Side-chain swaps in a minibinder against a transcriptional repressor

The target is a transcriptional repressor from Actinomycetota.

Target sequence: MSRSNPRVLNTLERAGGFASAQEIYRLMQREGESIGLTTVYRSLQSLASEKIVDILRRDDGEAIFRLCGGAHHHHLVCKGCGDTVEIEGGEVEKWAKVIAEEYGFRDVGHTAEIFGLCEKC

Starting binder sequence: SEEEKEEEELLEMIEEQFQEVKAKAPGEGFTLEDIAMMVLEKVKGLLTEEEMDKLEEPFEENEDMDEEEAIEIILAFILN

Structure prediction before any mutation:
């Protein structure tokens, strides 16, 4: 039985898309977690072997990970002050599923962030 | 020999990748083991749990390791 760190999975869920082990590590460090990169990698590898996490490879060979069938977090971000609003992207998700079915893709995902200026800016 | 030539070419590639990975992460405090893991993943693909255990062992045994030694560990790992 592989030991996976549940905080790695939670961090990947919050990332909402594909992320490398290094990117997950950075997010965890910002949150004050004291975890090593190899531990993050081992957790992601374990989750992938259990098919909880999807793996793709970037053009430079770096592995990136995403929660299988995971929910997406969409953010509306103010470019002026940094205020961030979590939004639900149901229409974007529906559109993505329609496109995936049309082209015969399975296990699809997406990310979407919206940048603008809030009322106070 | 051709085998020695191929090994030297592999070593040069590993050195190049090592420096590239190190350059991407200035100030993040990555250990030599972290860099070795990232280089190996780029070269040979996703490491299994057994491979991660095998990689970890020499770095735990030598806490004073330098970059040349780390590169030699990467090379040995690929040749096996």
């Amino acid at each position: 039985m592989s030991r996976s760190n549940p905080r790695v999975l939670n961090t990947l869920e919050r990332a909402g898309g594909f992320a490398s082990a290094q990117e997950i590590y950075r997010l965890m460090q910002r949150e004050g977690e004291s975890i090593g990169l190899t531990t993050v990698y081992r957790s992601l590898q374990s989750l992938a072997s259990e098919k909880i996490v999807d793996i793709l490879r970037r053009d430079d060979g770096e592995a990136i990970f995403r929660l299988c069938g995971g929910a997406h977090h969409h953010h509306l971000v103010c470019k002026g002050c940094g205020d961030t609003v979590e939004i639900e992207g149901g229409e974007v998700e529906k559109w993505a599923k329609v496109i995936a079915e049309e082209y015969g893709f399975r296990d699809v995902g997406h990310t979407a962030e919206i940048f603008g200026l809030c009322e106070k800016c | 020999s051709e085998e020695e030539k191929e090994e030297e070419e592999l070593l040069e590639m590993i050195e190049e990748q090592f420096q590239e990975v190190k350059a991407k992460a200035p100030g993040e405090g990555f250990t030599l083991e972290d860099i070795a893991m990232m280089v190996l993943e780029k070269v040979k693909g996703l490491l299994t749990e057994e491979e991660m255990d095998k990689l970890e062992e020499p770095f735990e045994e030598n806490e004073d390791m330098d970059e040349e030694e780390a590169i030699e560990i990467i090379l040995a790992f690929i040749l096996n």

All structures and binding effects described here come from computation, not measurement.

1. Is the binder expected to bind better or worse after L47P, which replaces a loop leucine that rests on target Y41 and hydrogen-bonds to it through its backbone? Better, the prediction says, and this variant becomes the parent, the design on which further swaps are made. The proline only grazes target Q45, but other binder residues settle in: M38 meets target Y41, E41 hydrogen-bonds to the backbone of target A63, and M52 reaches target Q45. Some packing on target L37 and T38 is lost, so the stiffer loop may favor a slightly different seating.

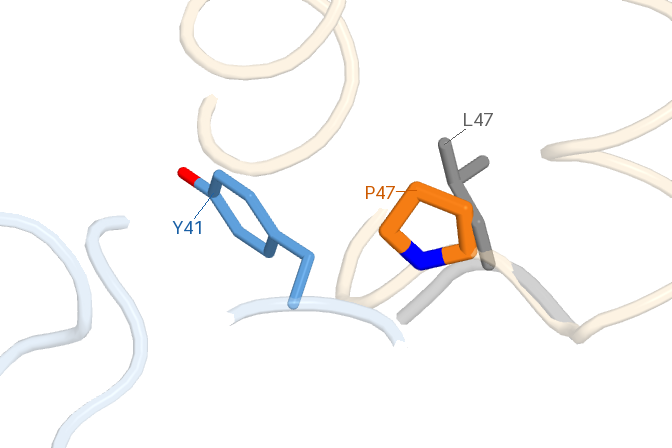
Binder swap L47P beside target Y41, with the old side chain in gray, the new one in orange and the target in blue. Dashes in these pictures mark polar contacts in a single prediction; the description keeps to bonds found in a majority of the models.

2. Does E28R, at a loop glutamate that brushes target Y25 and R26, sacrifice binding strength? Yes, predicted strength falls, and the parent stays. The arginine finds no lasting contact, perhaps because target R26 repels its positive charge.

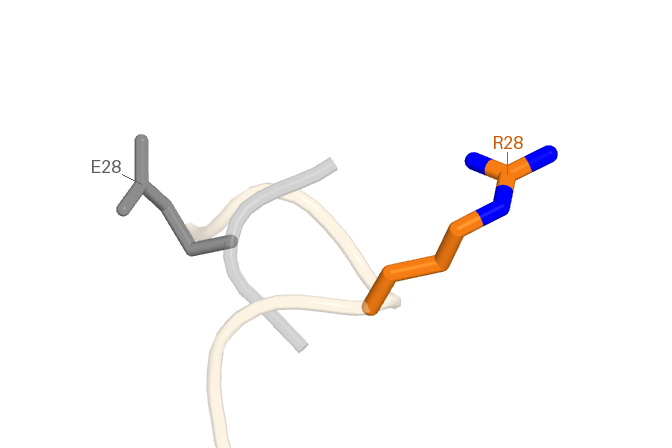
Binder swap E28R, with the old binder laid onto the new pose and no target residue near enough to draw.

3. Would F30Y/K42D hurt the binder's grip, given that F30 lies against target Y25 and L37 while K42 lines the target's D60 to E62 turn and forms a salt bridge with D60? Yes, predicted binding is far weaker, and the variant is dropped. It has no reliable modelled placement from which to read contacts. An aspartate facing an acidic turn is a likely cause, though the tyrosine may contribute.

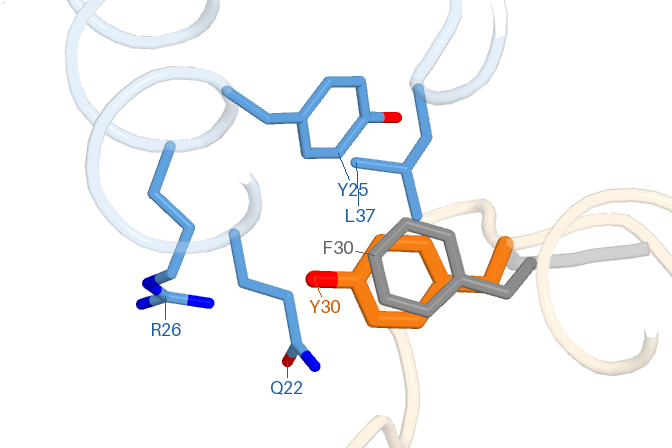
Binder swap F30Y with target Q22, Y25, R26 and L37.

4. If we make F30L, taking that loop's aromatic ring away from target Y25 and L37, do we lose affinity? No, predicted affinity is about the same, and the parent is kept. Leucine covers both residues, and binder P26 now leans on target Q22 and Y25. This patch seems content with a hydrophobic side chain that has no ring.

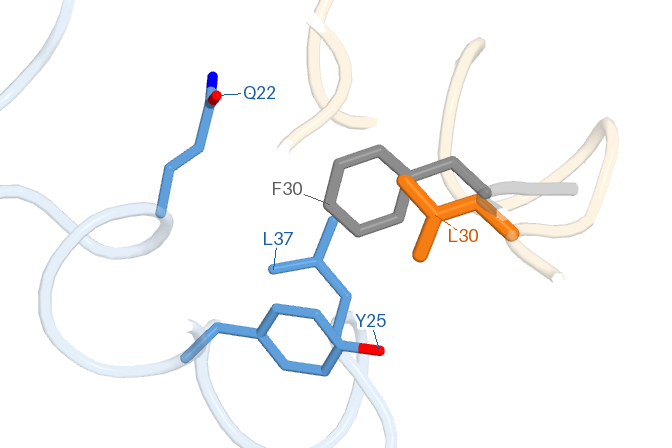
Binder swap F30L with target Q22, Y25 and L37.

5. Should E28A/E33N be avoided, when E28 only skims target Y25 and R26, and E33, in helix 2, skims target T38? Not necessarily; the pair is predicted to be neutral, and the parent is unchanged. The alanine stays loosely near target Y25 and the asparagine near T38, suggesting that neither acid contributes much.

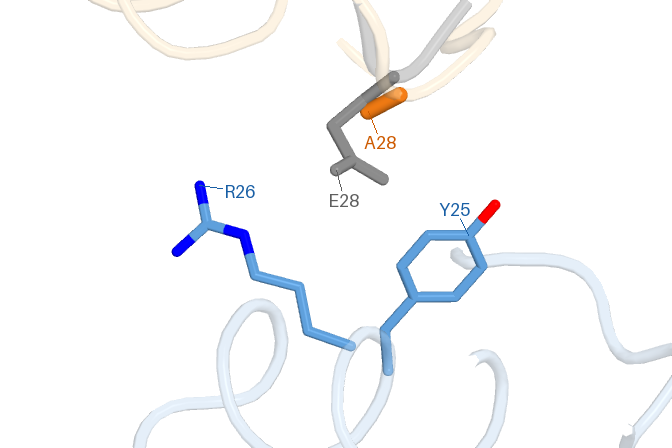
Binder swap E28A with target Y25 and R26.

6. Is the binder predicted to hold less or more avidly with E41L, which replaces a helix 2 glutamate that fits against target Y41, E62 and A63 and hydrogen-bonds to Y41 and the A63 backbone? Far less avidly, as computed, so the swap is discarded. No trustworthy pose emerges. A leucine side chain cannot make either hydrogen bond, which probably explains the loss.

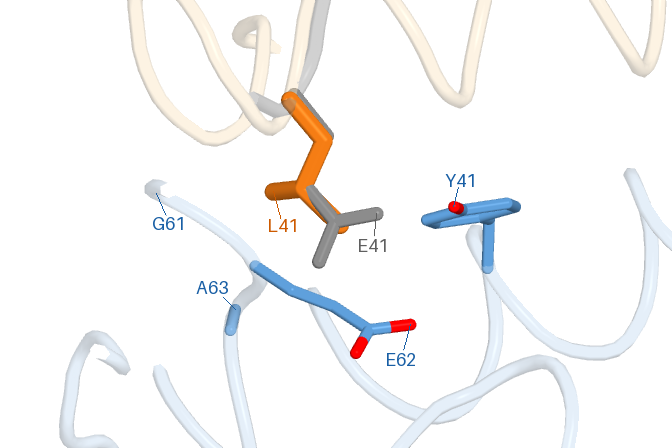
Binder swap E41L, laid onto the parent's pose, with target Y41, G61, E62 and A63.

7. Would predicted binding be better or worse after M37Y/K42A, which changes both the helix 2 methionine on target Y41 and the lysine paired with target D60? Much worse, as computed, and the parent stands. The tyrosine lies against target T38 and Y41, while the alanine keeps only a faint touch on R57. Binder L46 gains target I55, and binder M52 leaves target Q45. The missing salt bridge is a plausible cause, but the tyrosine's bulk cannot be excluded.

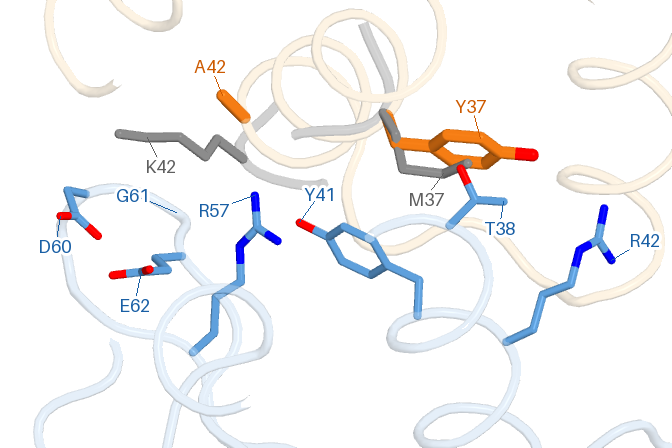
Binder swaps M37Y/K42A with target T38, Y41, R42, R57, D60, G61 and E62.

8. Does K42E, at the lysine that pairs with target D60 and bonds through its backbone to target R57, sacrifice binding strength? Yes, a great deal of predicted strength is lost, and the swap is left behind. The binder can no longer be placed with confidence. With nothing else changed, repulsion from target D60 and E62 is the natural inference.

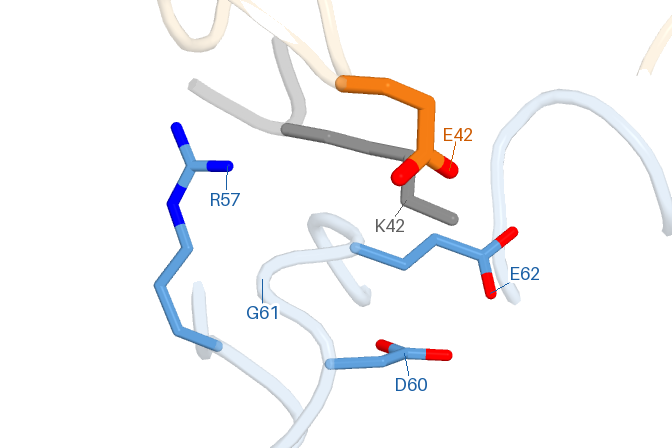
Binder swap K42E with target R57, D60, G61 and E62.

9. Would E28P/M37Q hurt the grip, where E28 lightly meets target Y25 and R26 and M37 presses on target Y41? Yes, it is predicted to weaken binding greatly, and the parent remains. The pose is too uncertain to show new contacts. Proline may distort the loop, or polar glutamine may suit the target's ring poorly; the two effects cannot be separated.

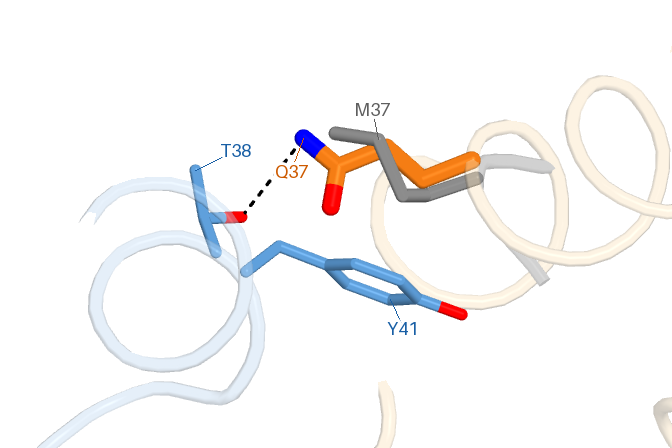
Binder swap M37Q with target T38 and Y41.

10. If we make E41W/T48Q, replacing the glutamate bonded to target Y41 and A63 and a loop threonine that grazes target Q45, do we lose affinity? Yes, computed affinity falls steeply, and neither swap is kept. No dependable complex is modelled. Tryptophan is bulky and lacks glutamate's hydrogen-bond acceptors, a likely problem, although the glutamine's share is unknown.

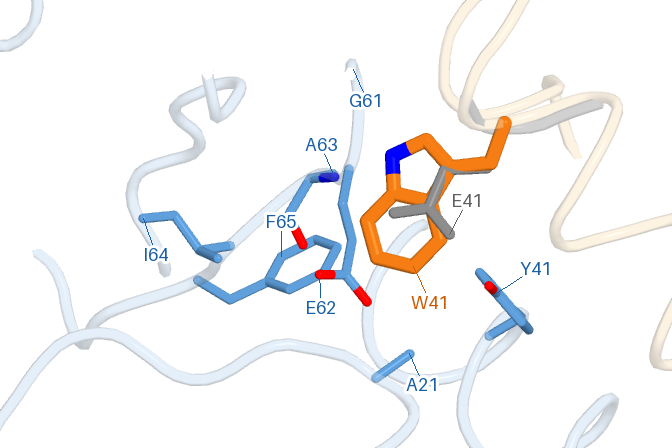
Binder swap E41W, laid onto the parent's pose, with target residues including Y41, E62, A63 and F65.

11. Should E56V be avoided, given that this helix 3 glutamate forms a salt bridge with target R42? Not necessarily; predicted binding is similar, and the parent is retained. Valine only brushes target T38 and R42, while binder E33 gains a hydrogen bond to T38. The bridge may be dispensable because binder D53 can also pair with that arginine.

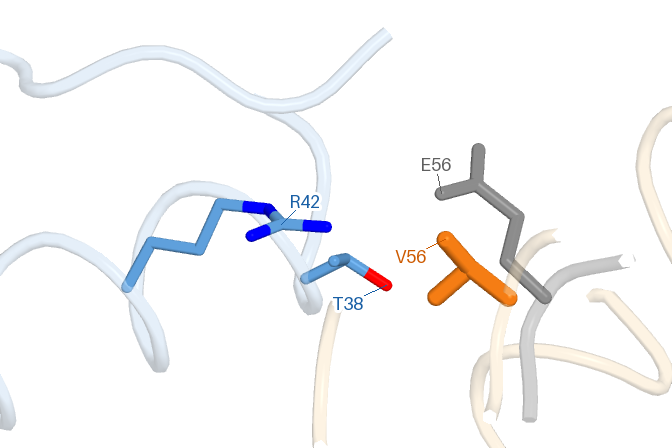
Binder swap E56V with target T38 and R42.

12. Is the target expected to be bound less or more avidly after E41R, at the glutamate that hydrogen-bonds to target Y41 and the A63 backbone? Much less avidly, the prediction says, and the variant is set aside. It yields no convincing pose. Although target E62 offers an opposite charge nearby, arginine is long and donates hydrogen bonds where this site appears to need an acceptor.

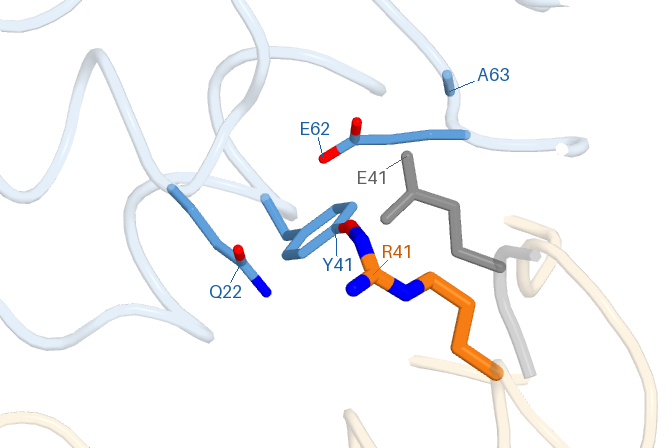
Binder swap E41R with target Q22, Y41, E62 and A63.

13. Would the binder be expected to bind better or worse after D34S, at a helix 2 aspartate that sits against target L37? Worse, according to the prediction, so the parent stays. Serine still meets target L37, and the backbone of binder E28 gains a hydrogen bond to target Y25. These contacts do not explain the decline.

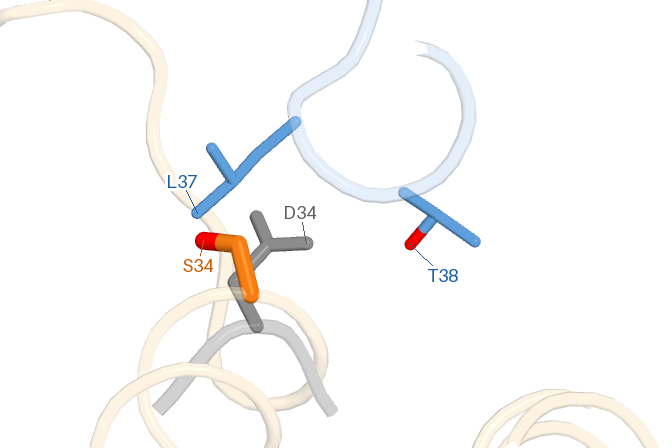
Binder swap D34S with target L37 and T38.

14. Does F30I/E41Y sacrifice binding strength, with F30 covering target Y25 and L37 and E41 bonded to target Y41 and A63? Yes, predicted strength drops sharply, and the pair is rejected. The binder's position is uncertain. Since leucine is tolerated at position 30, suspicion falls mainly on losing the glutamate, though isoleucine is not tested alone.

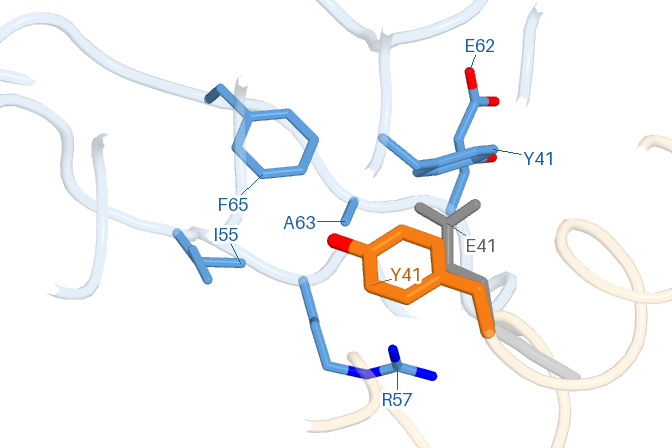
Binder swap E41Y with target Y41, I55, R57, E62, A63 and F65.

15. Would K42R hurt the grip, where the lysine lies along target D60, G61 and E62 and forms a salt bridge with D60? No, it is predicted to improve it, and this variant becomes the parent. The arginine keeps the backbone hydrogen bond to target R57 and forms salt bridges with both D60 and E62, while binder K24 also pairs with D60. Its broad charged tip probably spans the acidic turn better than lysine's amine.

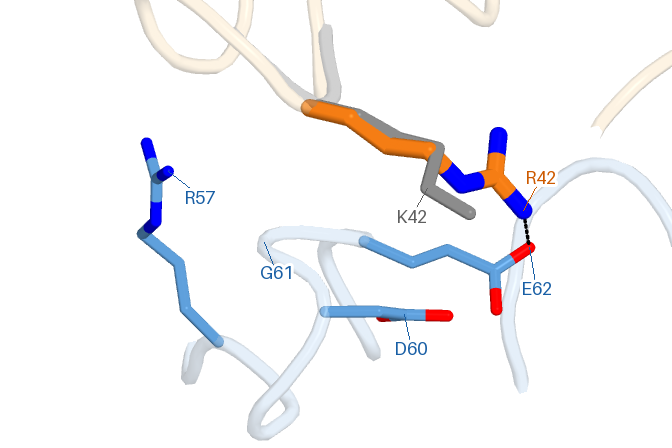
Binder swap K42R with target R57, D60, G61 and E62.

16. If we make Q17K/M37L/E49A, where Q17 in helix 1 grazes target D60, M37 rests on target Y41 and E49 in helix 3 skims target R42 and Q45, do we lose affinity? No, we gain predicted affinity, and all three swaps pass into the parent. The lysine hydrogen-bonds to the backbone of target D60, the leucine fits against target T38 and Y41, and the alanine remains peripheral. Extra positive charge near the acidic turn and broader packing may both help, but no single swap can be credited.

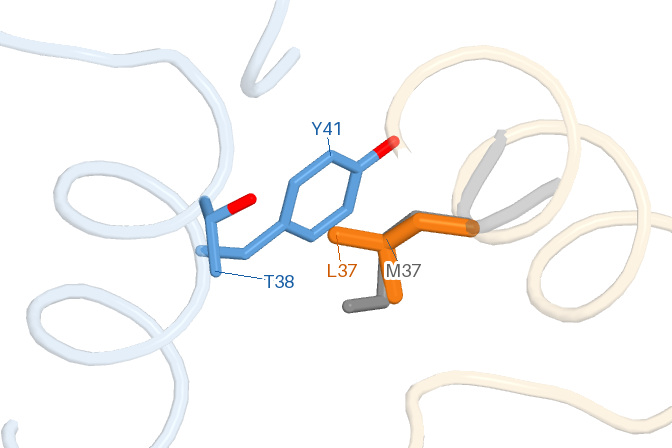
Binder swap M37L with target T38 and Y41.

17. Should V39A/F77I, at positions in helices 2 and 4 that have no lasting contact with the target, be avoided? No, it boosts predicted binding and becomes the parent. Neither new side chain engages the target, and a backbone hydrogen bond from binder E41 to target R57 is lost. The contacts do not account for the gain; smaller side chains may change how the binder's own helices fit together.

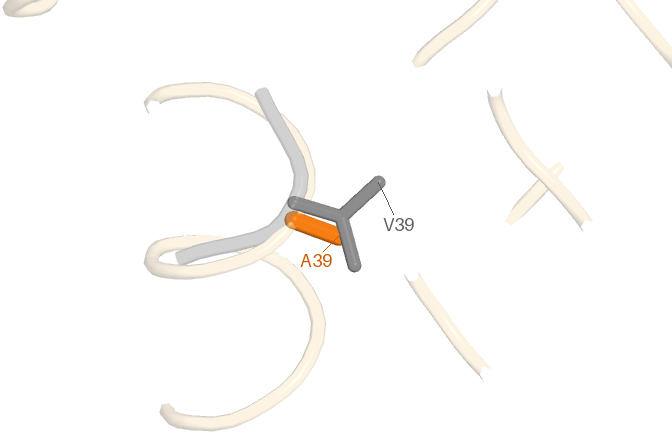
Binder swap V39A, with no target residue near enough to draw.

18. Is E41D/K44Q predicted to bind less or more avidly than the parent, in which E41 bonds to target Y41 and A63, close to the like charge of E62, and K44 in helix 2 brushes target R57? Less avidly, as modelled, and the parent is kept. Aspartate retains the hydrogen bond to target Y41 and engages R57 through a salt bridge and a backbone bond, but loses A63. The glutamine makes no steady contact, and binder R42 loses its backbone bond to target R57. The shorter acid may fail to reach A63, though K44Q could share the cost.

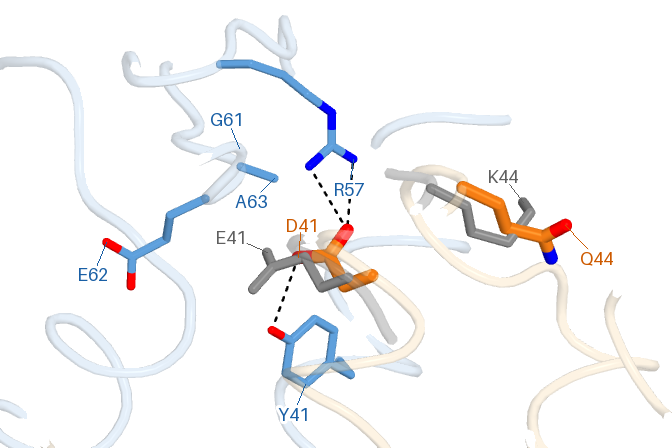
Binder swaps E41D/K44Q with target Y41, R57, G61, E62 and A63.

The best design overall is variant 17, which carries Q17K/M37L/V39A/K42R/L47P/E49A/F77I. It is predicted to bind far better than the starting binder, and its interface is modelled with confidence.

Final binder sequence: SEEEKEEEELLEMIEEKFQEVKAKAPGEGFTLEDIALMALERVKGLPTAEEMDKLEEPFEENEDMDEEEAIEIILAIILN

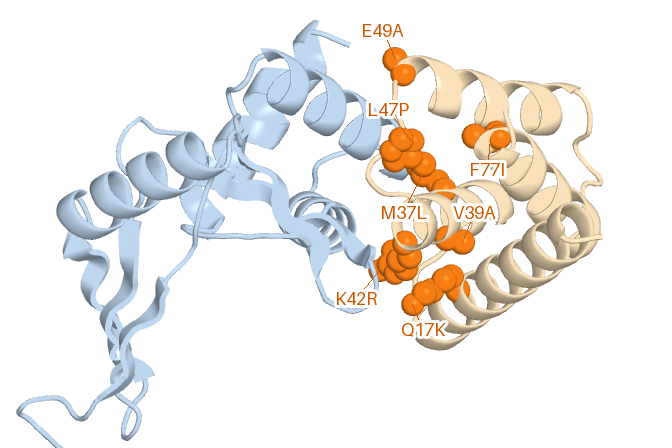
The whole final complex, with the target in pale blue, the binder in pale orange and the side chains that differ from the start as orange spheres.

The predictions favor a binder anchored by two neighbors in helix 2. Position 41 wants glutamate, which hydrogen-bonds to target Y41 and the A63 backbone. Position 42 wants a positive charge facing the target's acidic D60 to E62 turn, with arginine ahead of lysine. Around them, binder L37, M38, L46 and M52 give target Y41 a hydrophobic surround, and phenylalanine or leucine at binder position 30 covers target Y25 and L37. Binder D53 and E56 pair with target R42, although E56 appears expendable.

The predictions also favor proline at binder position 47, aspartate over serine at 34, and Q17K/M37L/E49A and V39A/F77I as groups. They argue against arginine at 28 and, less certainly because they appear only alongside other swaps, tyrosine or glutamine at 37. Above all, they favor keeping hydrophobic, aromatic or positive side chains out of position 41, and acids out of position 42.